The target was the crAss001_48 related protein from Aeromonas salmonicida.

Target sequence: MSDQHIERMRKEHAELCDRLSKLNAFITTDTFGNLAIDEQNRMKRQLVAMREYADMLEARLAAVEEFRAA

Starting nanobody, numbered sequentially along the chain: QVKLEESGGGLVQAGGSLRLSCAASERTVNLINAAWFRQAPGAEREFVAVISRNGRRTYYADSVKGRFTISRDNAKVTVYLQMNNLKREDTAVYFCAVLWNWLEARDSEKYDYWGQGTQVTVSS

Backbone model:
């Protein structure tokens, strides 16, 4: 995997984490609580799906860059 | 809104142990990486430990390796710091915090939410 692909993947991962932060913040608001219950459930499921994608990007980056946490 | 509340701090003799807790107000915190930082008087806030959202990965500052253990209990939406063999230099206010990007865990500016802190004082 080229250095250019690694850089794009790192950027994609960071942008996804930023979107996760924003979605989670909205889910904790009163405005979210006033949405229809089906939309609330879809957005919570969306959060979980985006988190899973972020986990996979982290695993791919770790495999290429030999990233380690103790 | 996410709130984090630390507890378990106090006064302890050198060589002793304490266990800190960080309780979260929102269950979605179970999806976020969590960490402990500390700040001694007159010093900058320093990284202590981080645990991944699923609890399988941990990373520690060199100064605490082998003495401190970070863990989490997602059923209780709570993160812990077990501190053993405490030294005078461990005296600080301890903060829990959460961040989404594991790769930035040592950068205090990248954290979404912080607790108010709990004082740990280690006496001789």
């Amino acid at each position: 995997m080229s250095d250019q692909h690694i850089e794009r993947m790192r950027k994609e991962h960071a942008e996804l984490c930023d979107r996760l932060s924003k979605l989670n913040a909205f889910i904790t608001t009163d405005t979210f609580g006033n949405l229809a219950i089906d939309e609330q459930n879809r957005m919570k499921r969306q959060l979980v799906a985006m988190r899973e994608y972020a986990d996979m990007l982290e695993a791919r980056l770790a495999a290429v860059e030999e990233f380690r946490a103790a | 809104q996410v709130k984090l509340e630390e507890s378990g701090g106090g006064l302890v003799q050198a060589g002793g142990s304490l266990r800190l807790s960080c309780a979260a107000s929102e269950r979605t915190v179970n999806l976020i990486n969590a960490a402990w930082f500390r700040q001694a008087p007159g010093a900058e806030r320093e990284f202590v430990a981080v645990i991944s959202r699923n609890g399988r990965r941990t990373y520690y500052a060199d100064s605490v390796k082998g003495r401190f253990t970070i863990s989490r209990d997602n059923a209780k939406v709570t993160v812990y710091l077990q501190m053993n063999n405490l030294k005078r230099e461990d005296t600080a206010v301890y903060f829990c915090a959460v961040l989404w990007n594991w790769l930035e865990a040592r950068d205090s500016e990248k954290y979404d939410y912080w607790g108010q802190g709990t004082q740990v004082t280690v006496s001789s």

All structures and binding effects here were computed predictions, not experimental measurements.

The first candidate, E26W with Y113F, was predicted to be a much weaker binder than the starting design. In CDR1, Glu26 had rested against the target's Thr28, while Tyr113 in CDR3 only grazed target Asn24 and Ala25. No reliable pose emerged, so the effects of the bulky indole and the missing hydroxyl could not be traced.

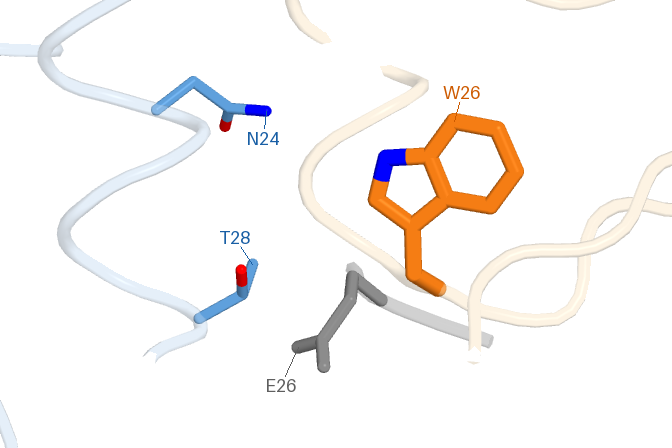
E26W near target Asn24 and Thr28, with the old side chain gray, the new one orange and target residues blue. Throughout, dashed lines are the polar contacts of just the one model drawn; the text follows the consensus of the predictions, so the two can differ.

Taken together, I32E and T58P appeared to disfavor binding in the model. CDR1 position 32 traded a faint contact with target Asn24 for one with Arg51, and CDR2 position 58 had no lasting contact either way. The binder's Gln1 and Glu26 left target Thr28, and its own Thr28 lost a hydrogen bond to target Asn24, suggesting that CDR1 had shifted.

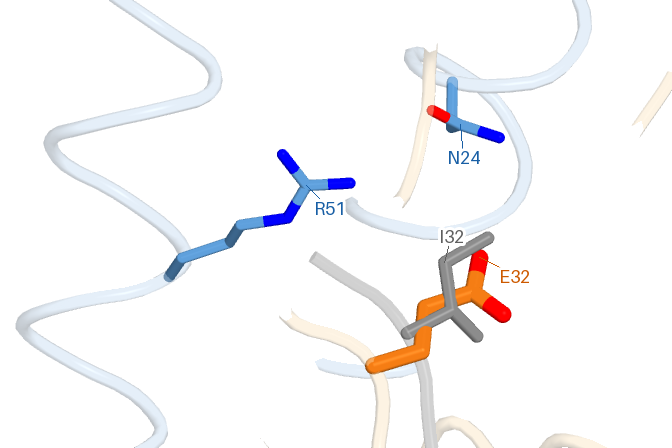
I32E with target Asn24 and Arg51.

In silico, Y59L with L103F greatly improved affinity, and both changes were carried forward. In CDR3, Leu103 had lain against target His13 and Phe67; Phe103 kept His13 and reached Glu58 and Leu61, while the binder's Trp102 also left Phe67. The broad ring plausibly fitted better between these helical residues. In CDR2, Leu59 merely gave up tyrosine's slight touch on target Ala69, though its share was not isolated.

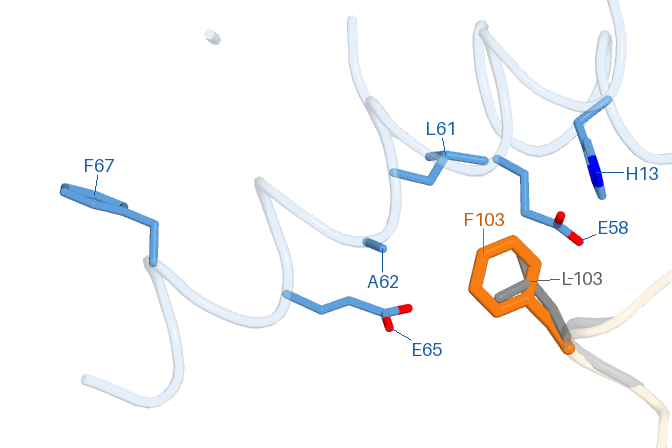
L103F among target His13, Glu58, Leu61 and Phe67.

Introducing R57N and F103K gave far looser predicted binding than the best design so far, with no dependable pose. In CDR2, Arg57 had only brushed target Glu58 and Ala62, whereas Phe103 had been seated on His13, Glu58 and Leu61. Replacing that ring with a flexible, charged chain seemed the likelier cause.

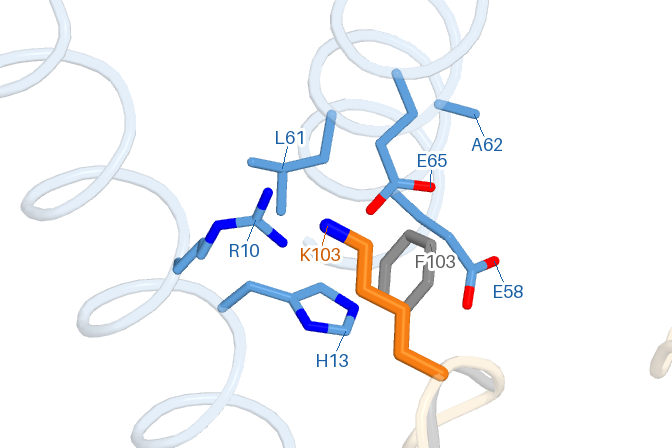
F103K laid onto the earlier design's pose, near target Arg10, His13, Glu58 and Leu61.

Under R53K and N101D, modelled binding was better, and both were kept. In CDR2, Lys53 retained arginine's packing on target Arg51 and salt bridge to Asp55, but lost the bridge to Glu58. In CDR3, Asp101 stayed on target Cys17 and exchanged His13 for a salt bridge to Arg10. The binder's Phe103 and Glu104 also engaged Arg10, so the added negative charge may have helped draw that arginine to the loop.

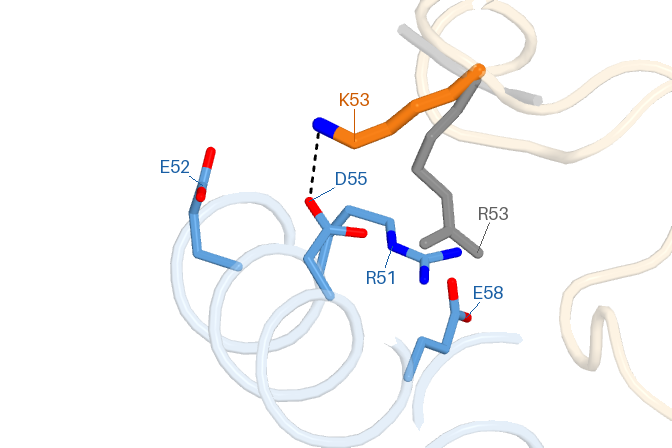
R53K with target Arg51, Asp55 and Glu58.

The read on I32M with K53R was a large predicted loss in affinity. Met32 lacked isoleucine's light contact with target Asn24. Arg53 recovered the salt bridge to target Glu58 and added packing on Asp55, but the binder's Gln1 and Glu26 came away from target Thr28. Richer local contacts evidently did not ensure a better overall fit.

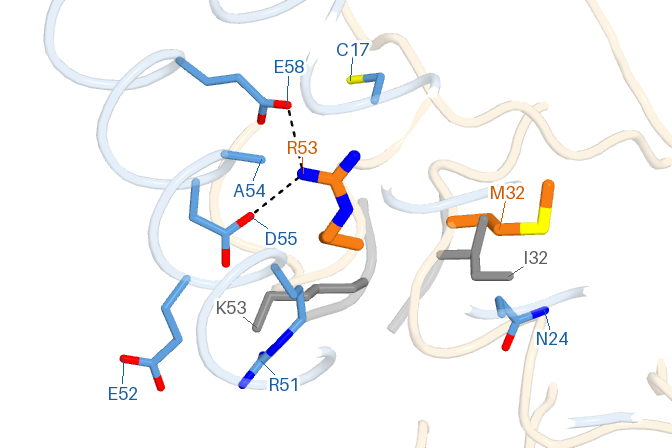
K53R and I32M with target Asn24, Arg51, Asp55 and Glu58.

The candidate with L31S and D112Y, set against the best design so far, was computed to be a much weaker binder. In CDR1, Leu31 had covered target Leu47 and Arg51; the small, polar serine reached only Arg51. In CDR3, Tyr112 preserved aspartate's hydrogen bond to target Ser21 and added packing there. Lost hydrophobic contact may have mattered, as may the renewed loss of contacts with target Thr28.

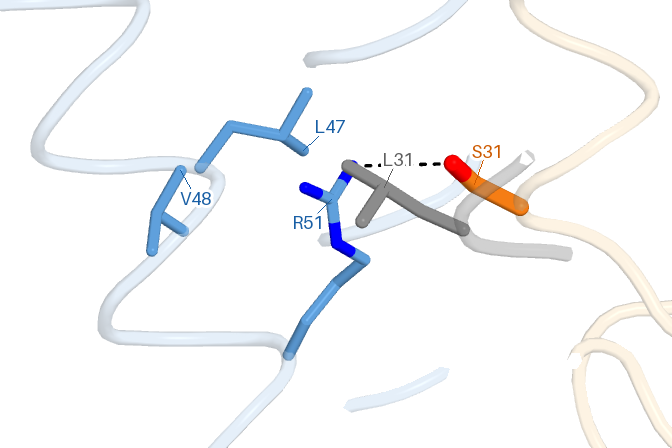
L31S with target Leu47, Val48 and Arg51.

As a pair, L31Y and I32H appeared to reduce predicted binding. Tyr31 held target Arg51 but not Leu47, and His32 skimmed Asn24 much as isoleucine had. The binder gained contacts with target Glu58 while losing those with target Thr28, which suggested a tilt away from the CDR1 side.

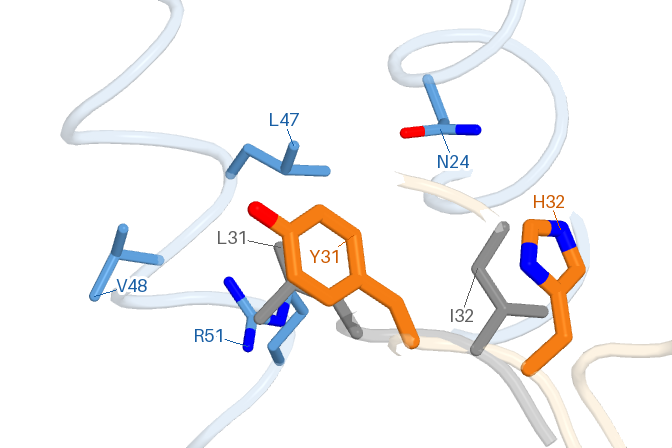
L31Y and I32H with target Asn24, Leu47 and Arg51.

With L31K and D101N, computed affinity declined sharply. Lys31 lost target Leu47 and placed a positive charge beside Arg51, a probably unfavorable pairing. Neutral Asn101 kept target Cys17 but could not form the salt bridge to Arg10. Packing by the binder's Glu26, Thr28 and Lys53 also fell away.

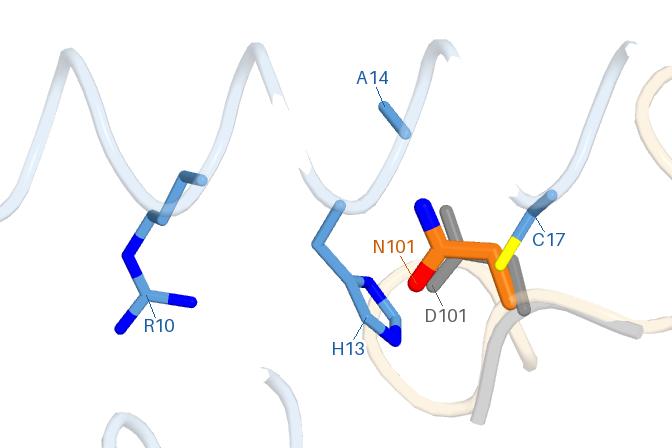
D101N with target Arg10, His13 and Cys17.

Bringing in F103W and D112V led to much looser modelled binding. Trp103 kept all of phenylalanine's partners and added a hydrogen bond to target Glu65, while Val112 could not make aspartate's hydrogen bond to target Ser21. The binder again left target Thr28. Either the larger ring or the lost polar anchor could have been responsible.

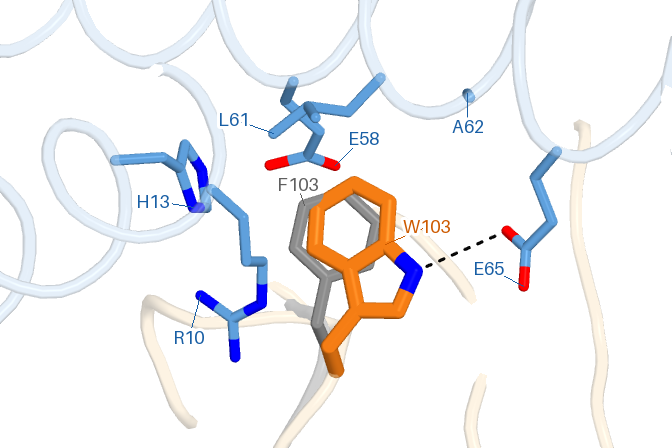
F103W with target Arg10, His13, Glu58, Leu61 and Glu65.

Under T28I and E104A, predicted binding was worse. The binder's Ile28 still lay on target Leu47 but lacked the hydroxyl to bond with Asn24, and Ala104 in CDR3 gave up the salt bridge to target Arg10. Each removed a polar link, and the contacts with target Thr28 went too.

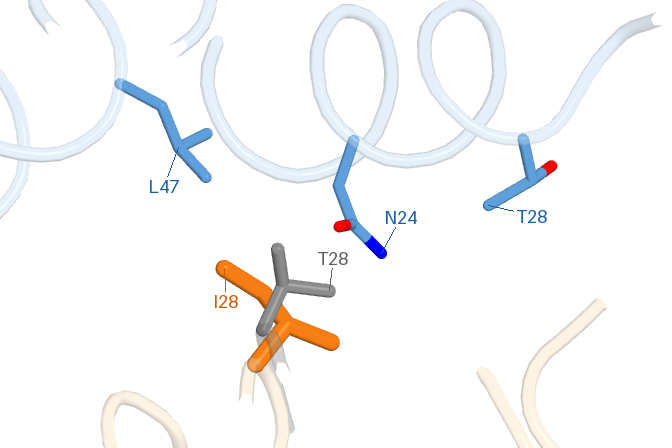
The binder's T28I with target Asn24, Thr28 and Leu47.

For K53H with R57K, the prediction was a gain in affinity, and both were carried forward. His53 replaced the salt bridge to target Asp55 with a hydrogen bond and packed on both Asp55 and Arg51. Lys57 formed a salt bridge to target Glu58, where arginine had only brushed Ala62. The pair may have served both acids while easing repulsion near Arg51, although the binder's Trp100 lost its contact with that arginine.

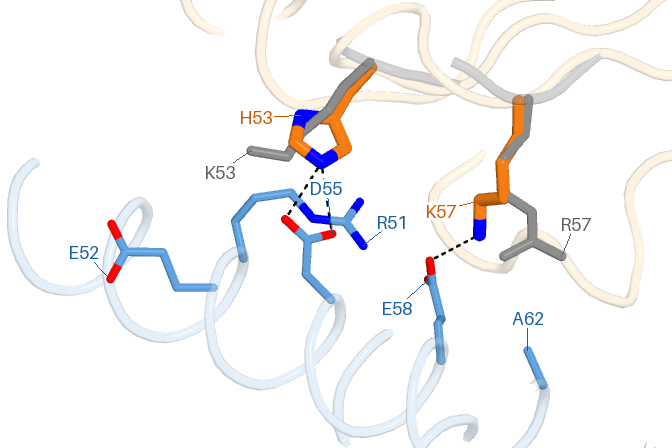
K53H and R57K with target Arg51, Asp55, Glu58 and Ala62.

The candidate with L31S and Y113I was predicted to be a weaker binder than the new best design so far. Ser31 kept the packing and backbone hydrogen bond with target Arg51 but lost Leu47 and Val48, again suggesting that serine was too small. Ile113 dropped tyrosine's faint contacts with target Asn24 and Ala25, and neighboring Asp112 lost its hydrogen bond to target Ser21.

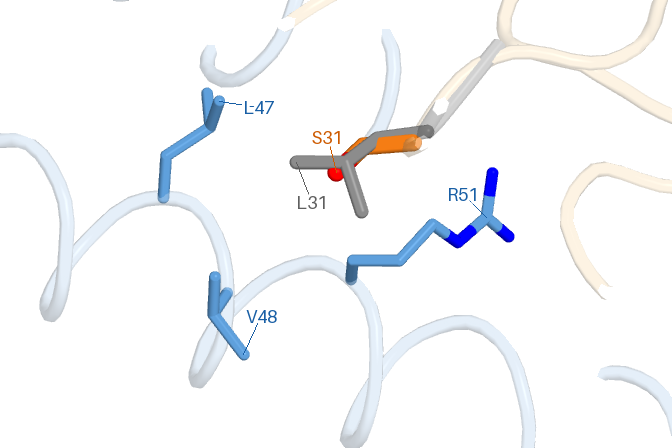
L31S beside target Leu47, Val48 and Arg51.

Together, L31F and D101N appeared to be binding-neutral in the model. Phe31 lost target Leu47 but kept Val48 and Arg51. Asn101 exchanged the salt bridge to target Arg10 for packing on His13, and the binder's Phe103 also left Arg10. Either these losses were tolerable or the changes offset each other. Neither was kept.

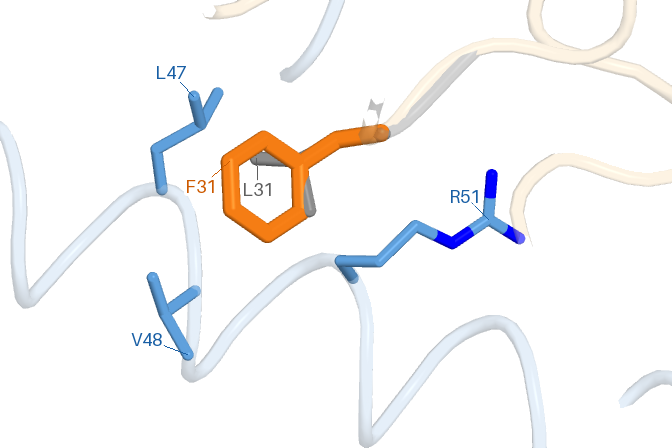
L31F with target Leu47, Val48 and Arg51.

In silico, D101T with F103M lowered affinity. Thr101 lay on target His13 and Cys17 without the salt bridge, and Met103 kept His13, Glu58 and Leu61 but not Arg10. Since a similar loss of Arg10 contacts had just been tolerated, the missing aromatic ring may have contributed.

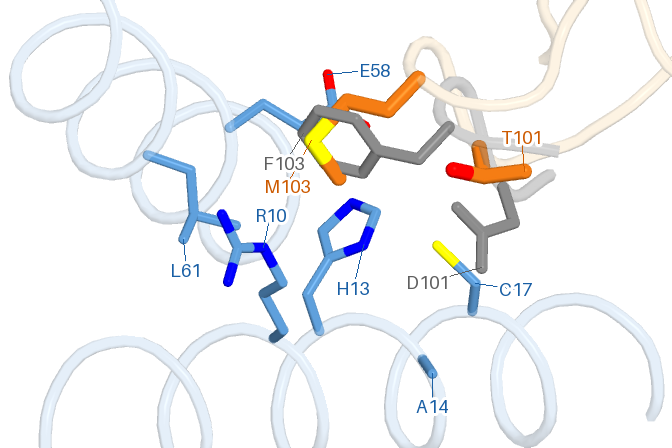
F103M and D101T with target Arg10, His13, Cys17, Glu58 and Leu61.

Introducing T28I and D101S gave looser predicted binding. The binder's Ile28 packed on target Asn24 and Leu47 but again lacked the hydrogen bond, and Ser101 retained only target Cys17. The binder's Glu26 left target Thr28, and Phe103 left Arg10. Added packing apparently did not make up for the lost links.

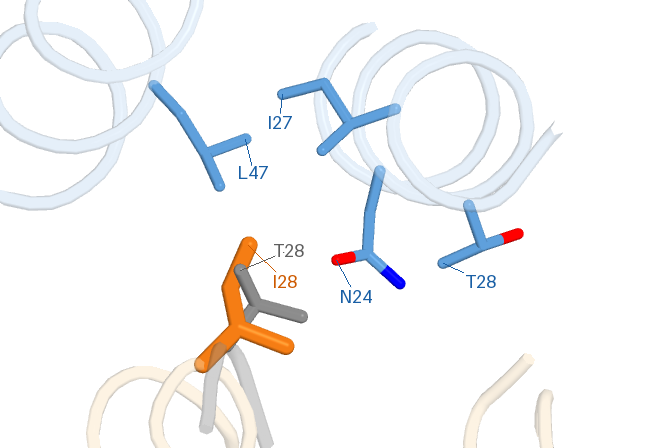
The binder's T28I with target Asn24, Ile27, Thr28 and Leu47.

The best design overall was the candidate that added K53H and R57K. It differed from the start by R53H, R57K, Y59L, N101D and L103F, and was predicted to bind far better, with a confidently modelled interface.

Final sequence: QVKLEESGGGLVQAGGSLRLSCAASERTVNLINAAWFRQAPGAEREFVAVISHNGRKTLYADSVKGRFTISRDNAKVTVYLQMNNLKREDTAVYFCAVLWDWFEARDSEKYDYWGQGTQVTVSS

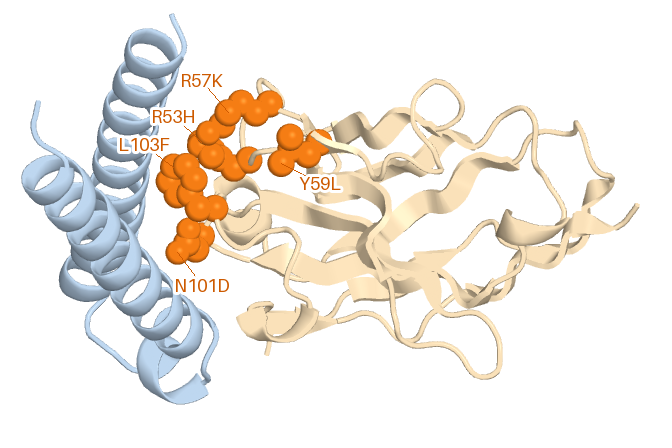
The final complex, with the target pale blue, the binder pale orange and side chains that differ from the start as orange spheres.

Changes always came in pairs, so preferences at single positions remained inferences. In CDR3, the predictions favored phenylalanine at 103 against target Arg10, His13, Glu58 and Leu61, and acids at 101 and 104 facing Arg10, though asparagine at 101 was tolerated alongside Phe31. Asp112 bonded to target Ser21, and Trp100, never varied, covered target Cys17, Leu20, Ser21 and Asn24. In CDR2, they favored a compact hydrogen-bonding ring at 53 by target Arg51 and Asp55, with lysine at 57 for Glu58. In CDR1, they favored a hydroxyl at 28 for target Asn24, a hydrophobic residue such as leucine at 31 over target Leu47, Val48 and Arg51, and keeping Glu26 and Ile32.

The candidates argued against small or charged residues at 31, replacing Phe103, and removing the polar groups at 28 and 112. Above all, the predictions favored keeping CDR1 seated on target Thr28, a contact that many weaker candidates lost even while gaining others elsewhere.